# Substitutions in a minibinder against a Zophobas morio RING-type protein

The target was a RING-type domain-containing protein from Zophobas morio, possibly a single domain of it.

Target sequence: MANLEAVFAEDMQCPVCLDILRPPVRLCQNGHATCDDCHNKIDRTWHTTRCPLCRGDFRPDPCPVKEQLYYSMKVSCKFDGCKVKGYGREVVRHERRCILREVRCSKCVWEGPHVWLPSHHFTNHVRMKK

Starting minibinder: GVTAKELLRRKLDVEEKIAEVRMRGLGPGERERIVAPYRRQAEEIAREARRIGAPELEIFLKSLAYLSEIVPKPEDYARYLRRIRRALA

Folding the sequences together gives this model.
């Protein structure tokens, strides 16, 4: 399927952030796709759920066909620094447990990769206790 | 045998014809009579994609069918099809 990879990459590009359309994929009533993150940013920033390309309403449910396409494509883990690649179905499972996933400290406002949380906690919530 | 790329090219040809007919402003009955043979061709293309074992192509063909149903302006669908054809080239 190497000859079709360019077609799938083109079709599965979010027109807002230009990254791959990661599930859940939102479709407007005119067929324009956006990733969930961009859909949510549009809602927060401009207080509208209208498509930025055509101003049509978004459909209420994510598009299962675009999600199936993502699951069948070779993709990379979304977290910075992670080199995990595989089929989207497998990468989604990995992303739930990725050591580089973004996490929040339960004791302060710190956010960062999961792998650094113990070091952050020791430095900022144990050593500083003196 | 038939390749996945050739099947997609045939699908794009069929979908462009359907979009072209929709642009002509025909009455619903006449439009459906002209479009029906192209829809049958699209069904045959889908069967061939299953036969050659091209699962990513099968999923993409379903995506095209879905977009064809929900995009109200045939001009917009035709523009999308041209973008896909350029990526296929």
């Amino acid at each position: 399927m190497a000859n079709l990879e360019a077609v799938f990459a083109e079709d599965m590009q979010c027109p807002v952030c230009l990254d791959i359309l990661r599930p859940p994929v939102r479709l407007c009533q005119n067929g324009h796709a956006t990733c969930d993150d961009c859909h949510n940013k549009i809602d927060r920033t401009w207080h509208t759920t209208r498509c930025p390309l055509c101003r049509g309403d978004f459909r209420p449910d994510p598009c299962p066909v675009k999600e199936q396409l993502y699951y069948s494509m070779k993709v990379s883990c979304k977290f910075d620094g992670c080199k995990v690649k595989g089929y989207g179905r497998e990468v989604v499972r990995h992303e739930r447990r990725c050591i580089l996933r973004e996490v929040r400290c339960s004791k302060c406002v710190w956010e960062g990769p999961h792998v650094w949380l113990p070091s952050h906690h020791f430095t900022n919530h144990v050593r500083m206790k003196k | 045998g038939v390749t996945a790329k050739e099947l997609l090219r045939r699908k794009l040809d069929v979908e462009e014809k359907i979009a072209e007919v929709r642009m002509r402003g025909l009455g619903p009955g006449e439009r459906e009579r002209i479009v029906a043979p192209y829809r049958r061709q699209a069904e045959e293309i889908a069967r061939e994609a299953r036969r050659i074992g091209a699962p990513e192509l099968e999923i993409f063909l379903k995506s095209l069918a879905y977009l064809s149903e929900i995009v109200p302006k045939p001009e917009d669908y035709a523009r999308y099809l041209r973008r896909i054809r350029r990526a296929l080239a």

All structures and binding effects described here were predicted by computer, and none is an experimental measurement.

## E56L

The first candidate, E56L in the binder's third helix, came out ahead of the starting design in the prediction. The glutamate had rested against target M1 and F8. Leucine kept F8 and exchanged M1 for S72 and M73. An aromatic ring and a methionine make a greasy neighborhood, which probably suited leucine better than a charged carboxylate. Although binder L8 and F60 lost touch with target V7, and binder L57 with target L4, this candidate became the baseline.

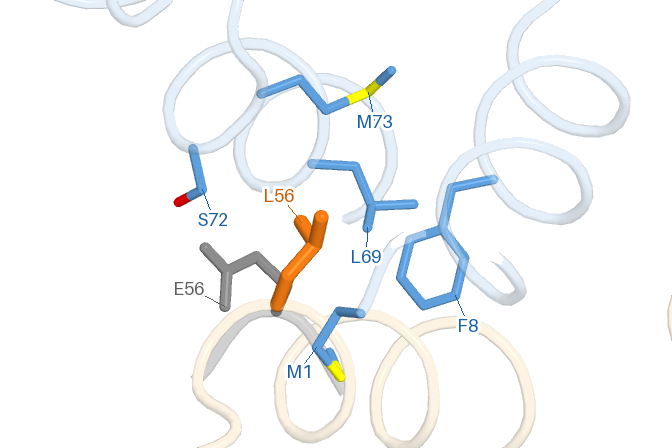
E56L near target M1, F8, L69, S72 and M73, with the old side chain in gray, the new one in orange and target residues in blue. Here and below, any dashes link polar atoms that lie close in one sampled model; only those that persist from model to model count as bonds in the text.

## Y80W

With Y80W in the binder's fourth helix, predicted binding was weaker. The tyrosine had both leaned on target D11 and hydrogen-bonded to it, whereas the tryptophan candidate could not be placed reliably. Tryptophan is bulkier and lacks the hydroxyl at the tip of the ring, so a disrupted bond to D11 is a plausible explanation. Y80 stayed.

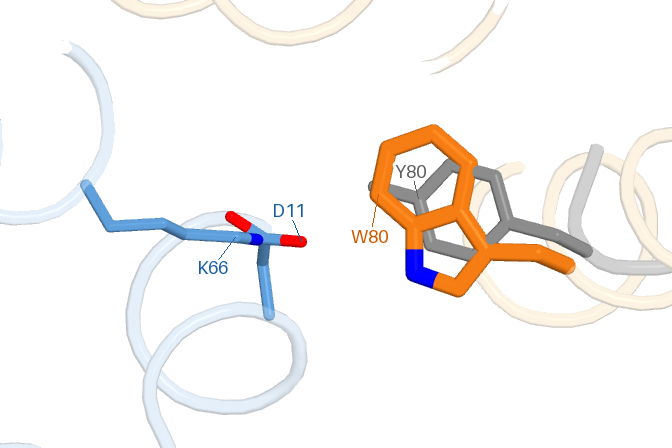
Y80W beside target D11 and K66.

## A87K

A87K, farther along the fourth helix, left predicted binding about the same. Alanine had touched target V7, and lysine lay against target E10 instead. The opposite charges might look like a natural match, but no salt bridge appeared, and the substitution was dropped.

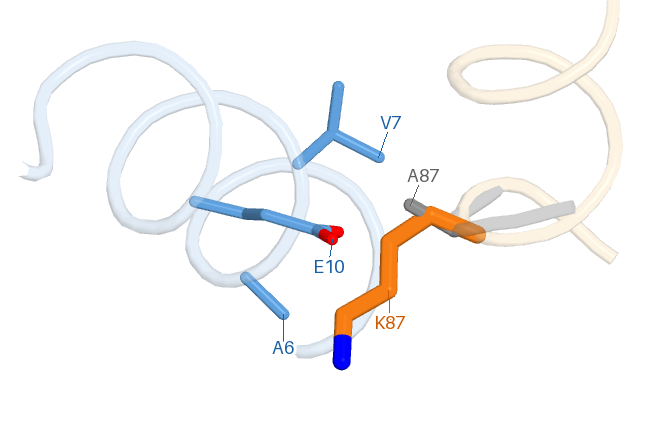
A87K with target A6, V7 and E10.

## A4P/S63G/L88V

The combination A4P/S63G/L88V scored level with the baseline. In the binder's first helix, proline only brushed target L4, much as alanine had brushed M1 and L4. Glycine at position 63 in the third helix loosened the serine's contact with target V65, while valine at 88 in the fourth preserved the leucine's contact with target V7. Binder Y66 also lost target C63. Each change may have been minor, or their effects may have canceled. None was kept from this candidate.

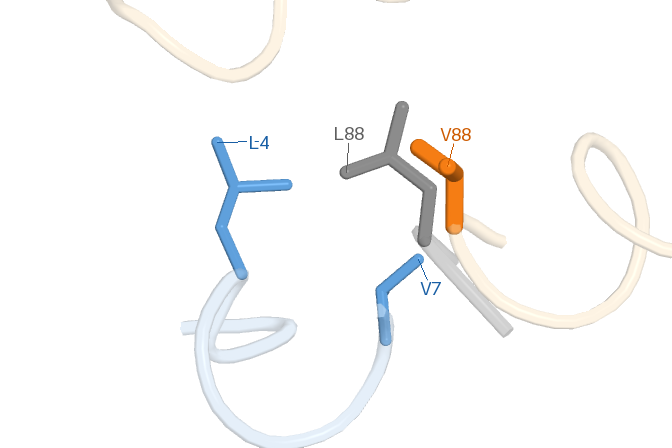
L88V next to target L4 and V7.

## F60W

F60W, in the third helix, was expected to reduce affinity. Phenylalanine had nestled against target F8, D11 and L69. Tryptophan still reached F8 and L69 and now donated a hydrogen bond to D11, so the contacts alone do not explain the decline. Perhaps the larger ring fitted less comfortably, but in any case an added hydrogen bond did not guarantee a better design. F60 was retained.

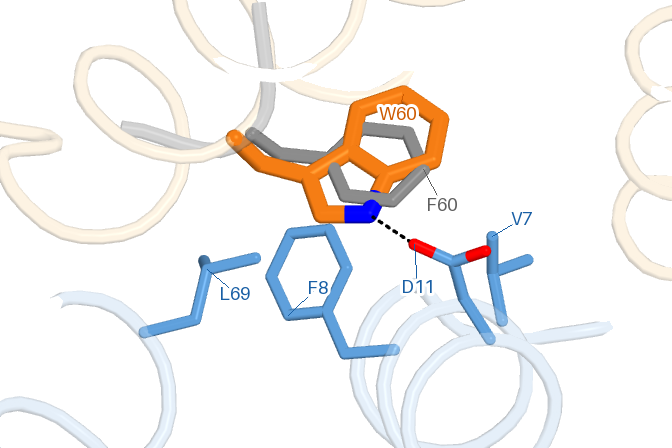
F60W among target V7, F8, D11 and L69.

## Y66D

Y66D, also in the third helix, ranked far worse than the baseline. The tyrosine had covered target C63, P64 and V65, a largely nonpolar stretch, and with aspartate the model found no dependable arrangement for the complex. A short, charged side chain offers little surface for packing and is costly to shield from water, which likely accounts for the size of the loss. The baseline kept its tyrosine.

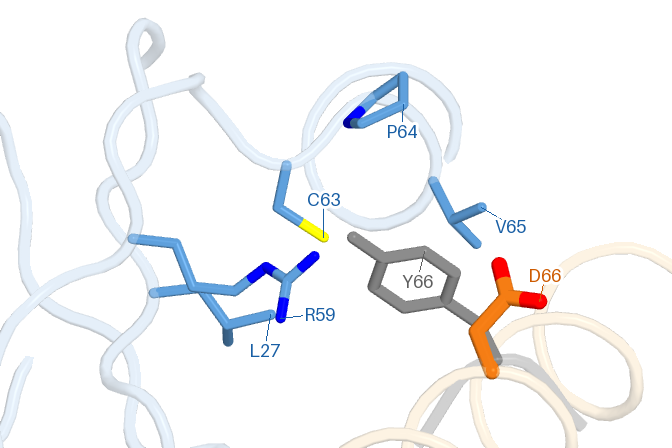
Y66D with target L27, R59, C63, P64 and V65.

## V71A

The V71A candidate, altered in the loop after the binder's third helix, fell behind in the prediction and was discarded. Valine had only grazed target Q29, N30 and G31, and alanine grazed just Q29. Such light contacts are a thin explanation, though the branched side chain may have filled space at the edge of the interface or helped shape the loop.

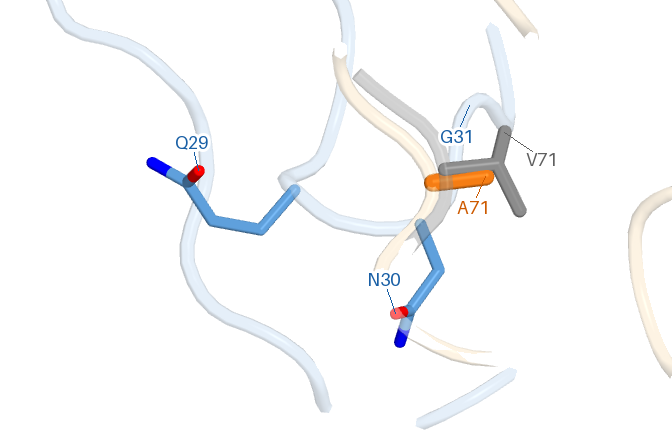
V71A facing target Q29, N30 and G31.

## K5I

K5I, in the first helix, made no appreciable difference to predicted affinity. Lysine had skimmed target N3 and L4, while isoleucine settled properly onto L4. Elsewhere, binder F60 regained target V7, and target E10 picked up a salt bridge from binder R83 and a contact from binder A87. The additional contacts did not translate into a better rank, so K5 remained.

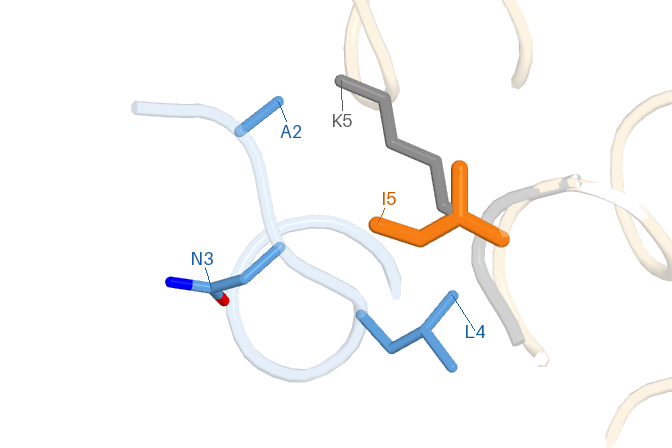
K5I alongside target A2, N3 and L4.

## A4P/P72R/D76Y

A4P/P72R/D76Y was expected to enhance affinity and became the new baseline. Binder P4 rested on target M1, which alanine had only brushed. In the binder's loop, P72 had made glancing contact with target Q29 and N30, whereas arginine lay against Q29 and hydrogen-bonded to it, including a bond between the two backbones. Proline has no backbone NH to donate, so replacing it may have opened up that pairing.

In the fourth helix, D76 had had no lasting contact with the target, but tyrosine reached target N30, H32 and C54. Binder R83 also gained a salt bridge to target D11. A wider grip around the target's Q29–H32 segment is a reasonable reading, although no single substitution can be credited when all three arrived together.

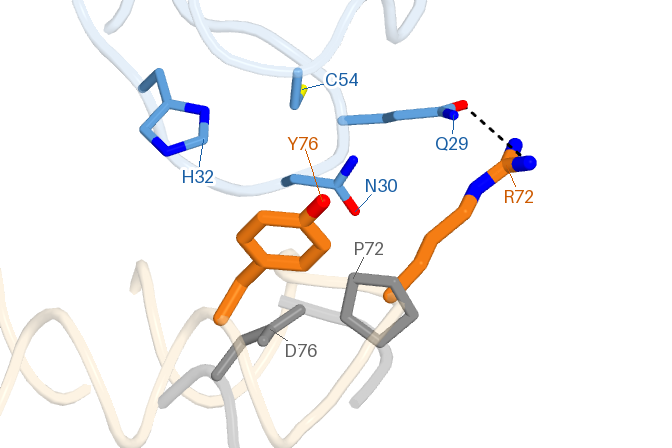
P72R and D76Y with target Q29, N30, H32 and C54.

## S63Y

S63Y ranked about even with the new baseline. Serine had touched target V65, and the larger tyrosine extended to target C63 and K66 as well. Its neighbors shifted, however: binder Y66 gave up target P64 and V65 for L27, which binder L67 lost. Binder P4 and A87 gained contacts with target L4 and E10, respectively. The new ring seems mostly to have redistributed the packing, and it was not adopted.

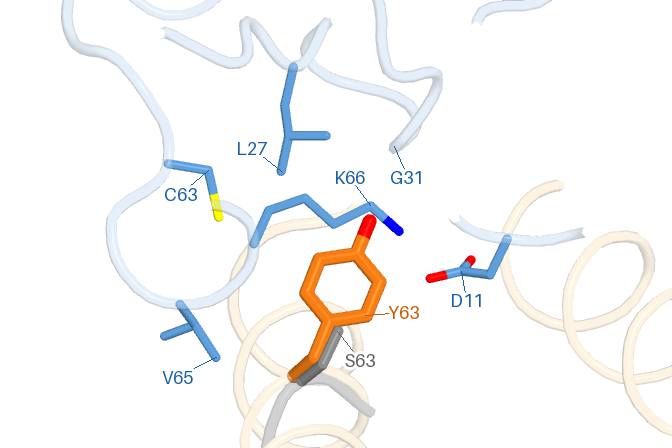
S63Y amid target D11, L27, G31, C63, V65 and K66.

## A87K on the updated baseline

When A87K was tried again, predicted binding was essentially unchanged. This time lysine kept the alanine's contact with target V7 and added A6 and E10. Binder I84 gained target V7, binder Y66 traded target P64 for L27, and binder R83 lost its salt bridge to target D11. With the same result in both backgrounds, position 87 appeared to accept a long side chain without profiting from it. Alanine stayed.

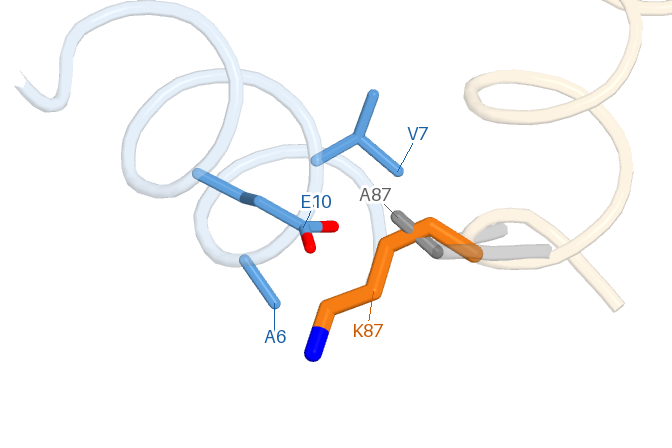
A87K in the updated binder, near target A6, V7 and E10.

## R72W

The loop substitution R72W scored below the baseline. Tryptophan preserved the packing and the backbone-to-backbone bond with target Q29, but lost the arginine's other hydrogen bond to that residue. Binder Y76 also slipped off target H32. Gains elsewhere, by binder F60 on target V7 and L69 and by binder R83 with target E10, did not compensate. This suggested that arginine's flexible, polar side chain mattered in addition to its backbone, and R72 was kept.

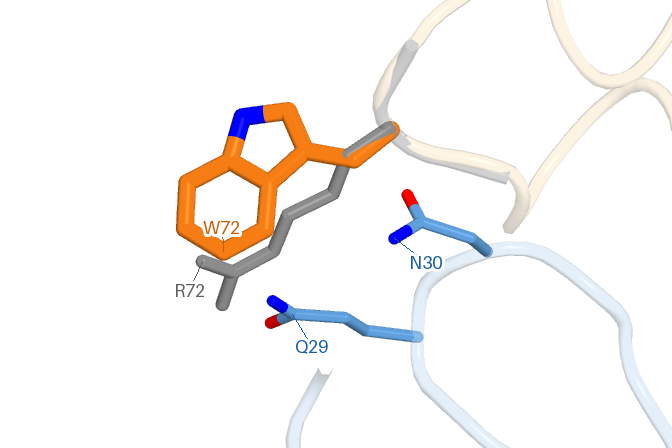
R72W against target Q29 and N30.

## R82E

R82E reversed a charge on the fourth helix and left the predicted affinity roughly where it was. Neither arginine nor glutamate made sustained contact with the target, which probably explains the indifference. The baseline did not change.

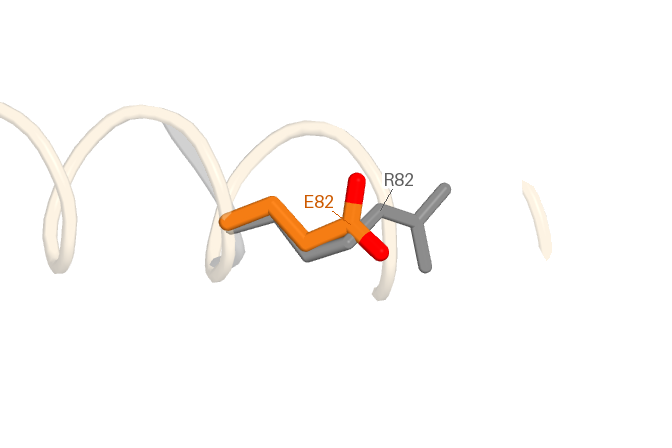
R82E, with no target residue close enough to be drawn.

## K62A/Y80W/L88K

For K62A/Y80W/L88K, predicted binding was much weaker, and the candidate was set aside. In the baseline, binder K62 in the third helix had only skirted target V65. Binder Y80 had held target D11 through packing and a hydrogen bond, and binder L88 had lain on target V7 with a backbone hydrogen bond to N3. The candidate had no trustworthy pose to compare with these.

Y80W had already been unfavorable alone in an earlier background, making it a likely contributor. Putting a charged lysine by the nonpolar V7 may have added to the damage, but the effects could not be separated.

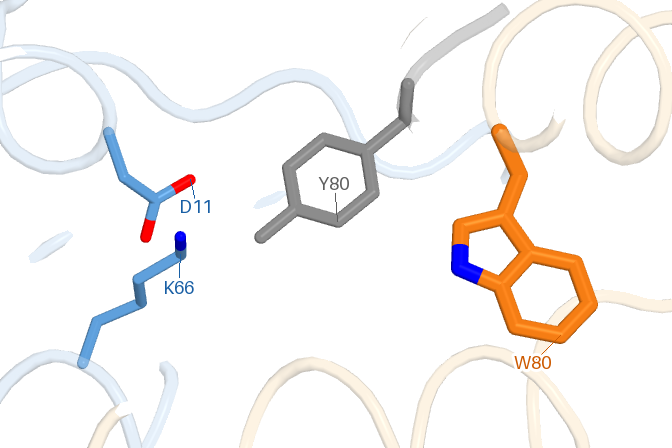
Y80W near target D11 and K66, with the candidate laid onto the earlier design's pose.

## P4E/L56I/I59M

P4E/L56I/I59M ranked worse than the baseline. Binder position 4 moved from target M1 to L4. In the third helix, isoleucine at 56 kept target F8 but lost S72, while methionine at 59 kept target Q68 and swapped L69 for S72. Binder L8 and F60 gained target V7, and binder R83 exchanged its salt bridge to target D11 for a hydrogen bond to the E10 backbone.

Both third-helix substitutions were still hydrophobic, so side-chain shape may have mattered here, though the new glutamate could equally have been responsible. None of the three was carried forward.

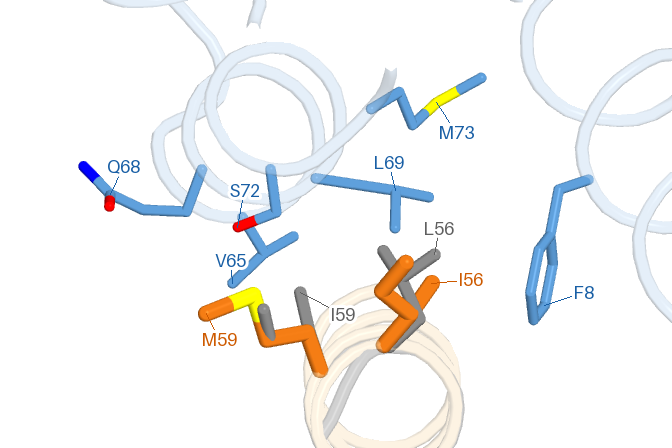
L56I and I59M with target F8, V65, Q68, L69, S72 and M73.

## K73N

K73N, in the binder's loop, came out ahead in the prediction and was kept. Lysine and asparagine alike made only faint contact with target N30. Elsewhere, binder F60 gained target L69 and binder R83 lost its salt bridge to target D11. These contacts offer no clear reason for the improvement. Asparagine often suits turns, so an effect on the loop's shape is one possibility.

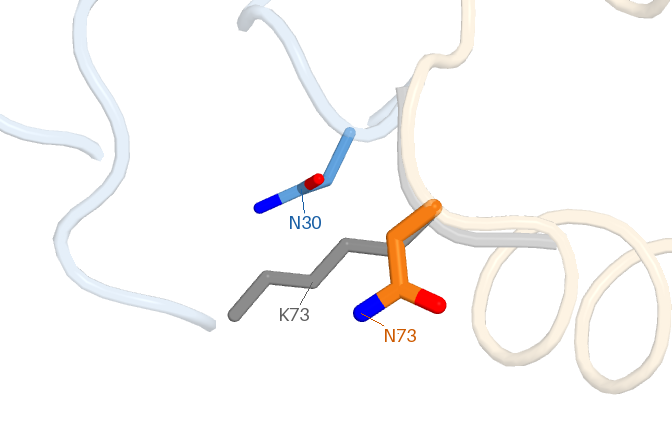
K73N beside target N30.

## The final design

The best design carried A4P/E56L/P72R/K73N/D76Y. It ranked far better than the starting minibinder, and its interface was predicted with confidence.

Final sequence: GVTPKELLRRKLDVEEKIAEVRMRGLGPGERERIVAPYRRQAEEIAREARRIGAPLLEIFLKSLAYLSEIVRNPEYYARYLRRIRRALA

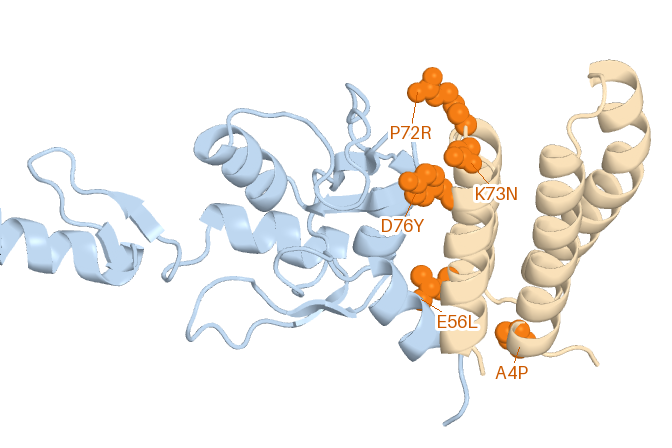
The final complex, with the target in pale blue, the binder in pale orange and side chains that differ from the start as orange spheres.

## What the target wants from a binder

The predictions favored a nonpolar face on the binder's third helix: leucine at 56 against target F8, L69, S72 and M73, phenylalanine at 60 against target F8, D11 and L69, and tyrosine at 66 over target C63, P64 and V65. Binder I59 sat on target Q68 and L69, and binder L67 and I70 on target L27, though none of these was tested alone.

The preferred polar contacts were binder Y80 bonding to target D11 and binder R72 bonding to target Q29. Around target N30, the best design had valine at 71, asparagine at 73 and tyrosine at 76, the last introduced only as part of a combination. Binder L8, A87 and L88 covered target L4 and V7.

The predictions argued against tryptophan at binder positions 60, 72 and 80, against shrinking V71 to alanine, and against acidic side chains at 56 and especially 66. Extra contacts from positions 5, 63 and 87 brought no predicted benefit, so a well-matched side chain appeared to count for more than simply touching more of the target.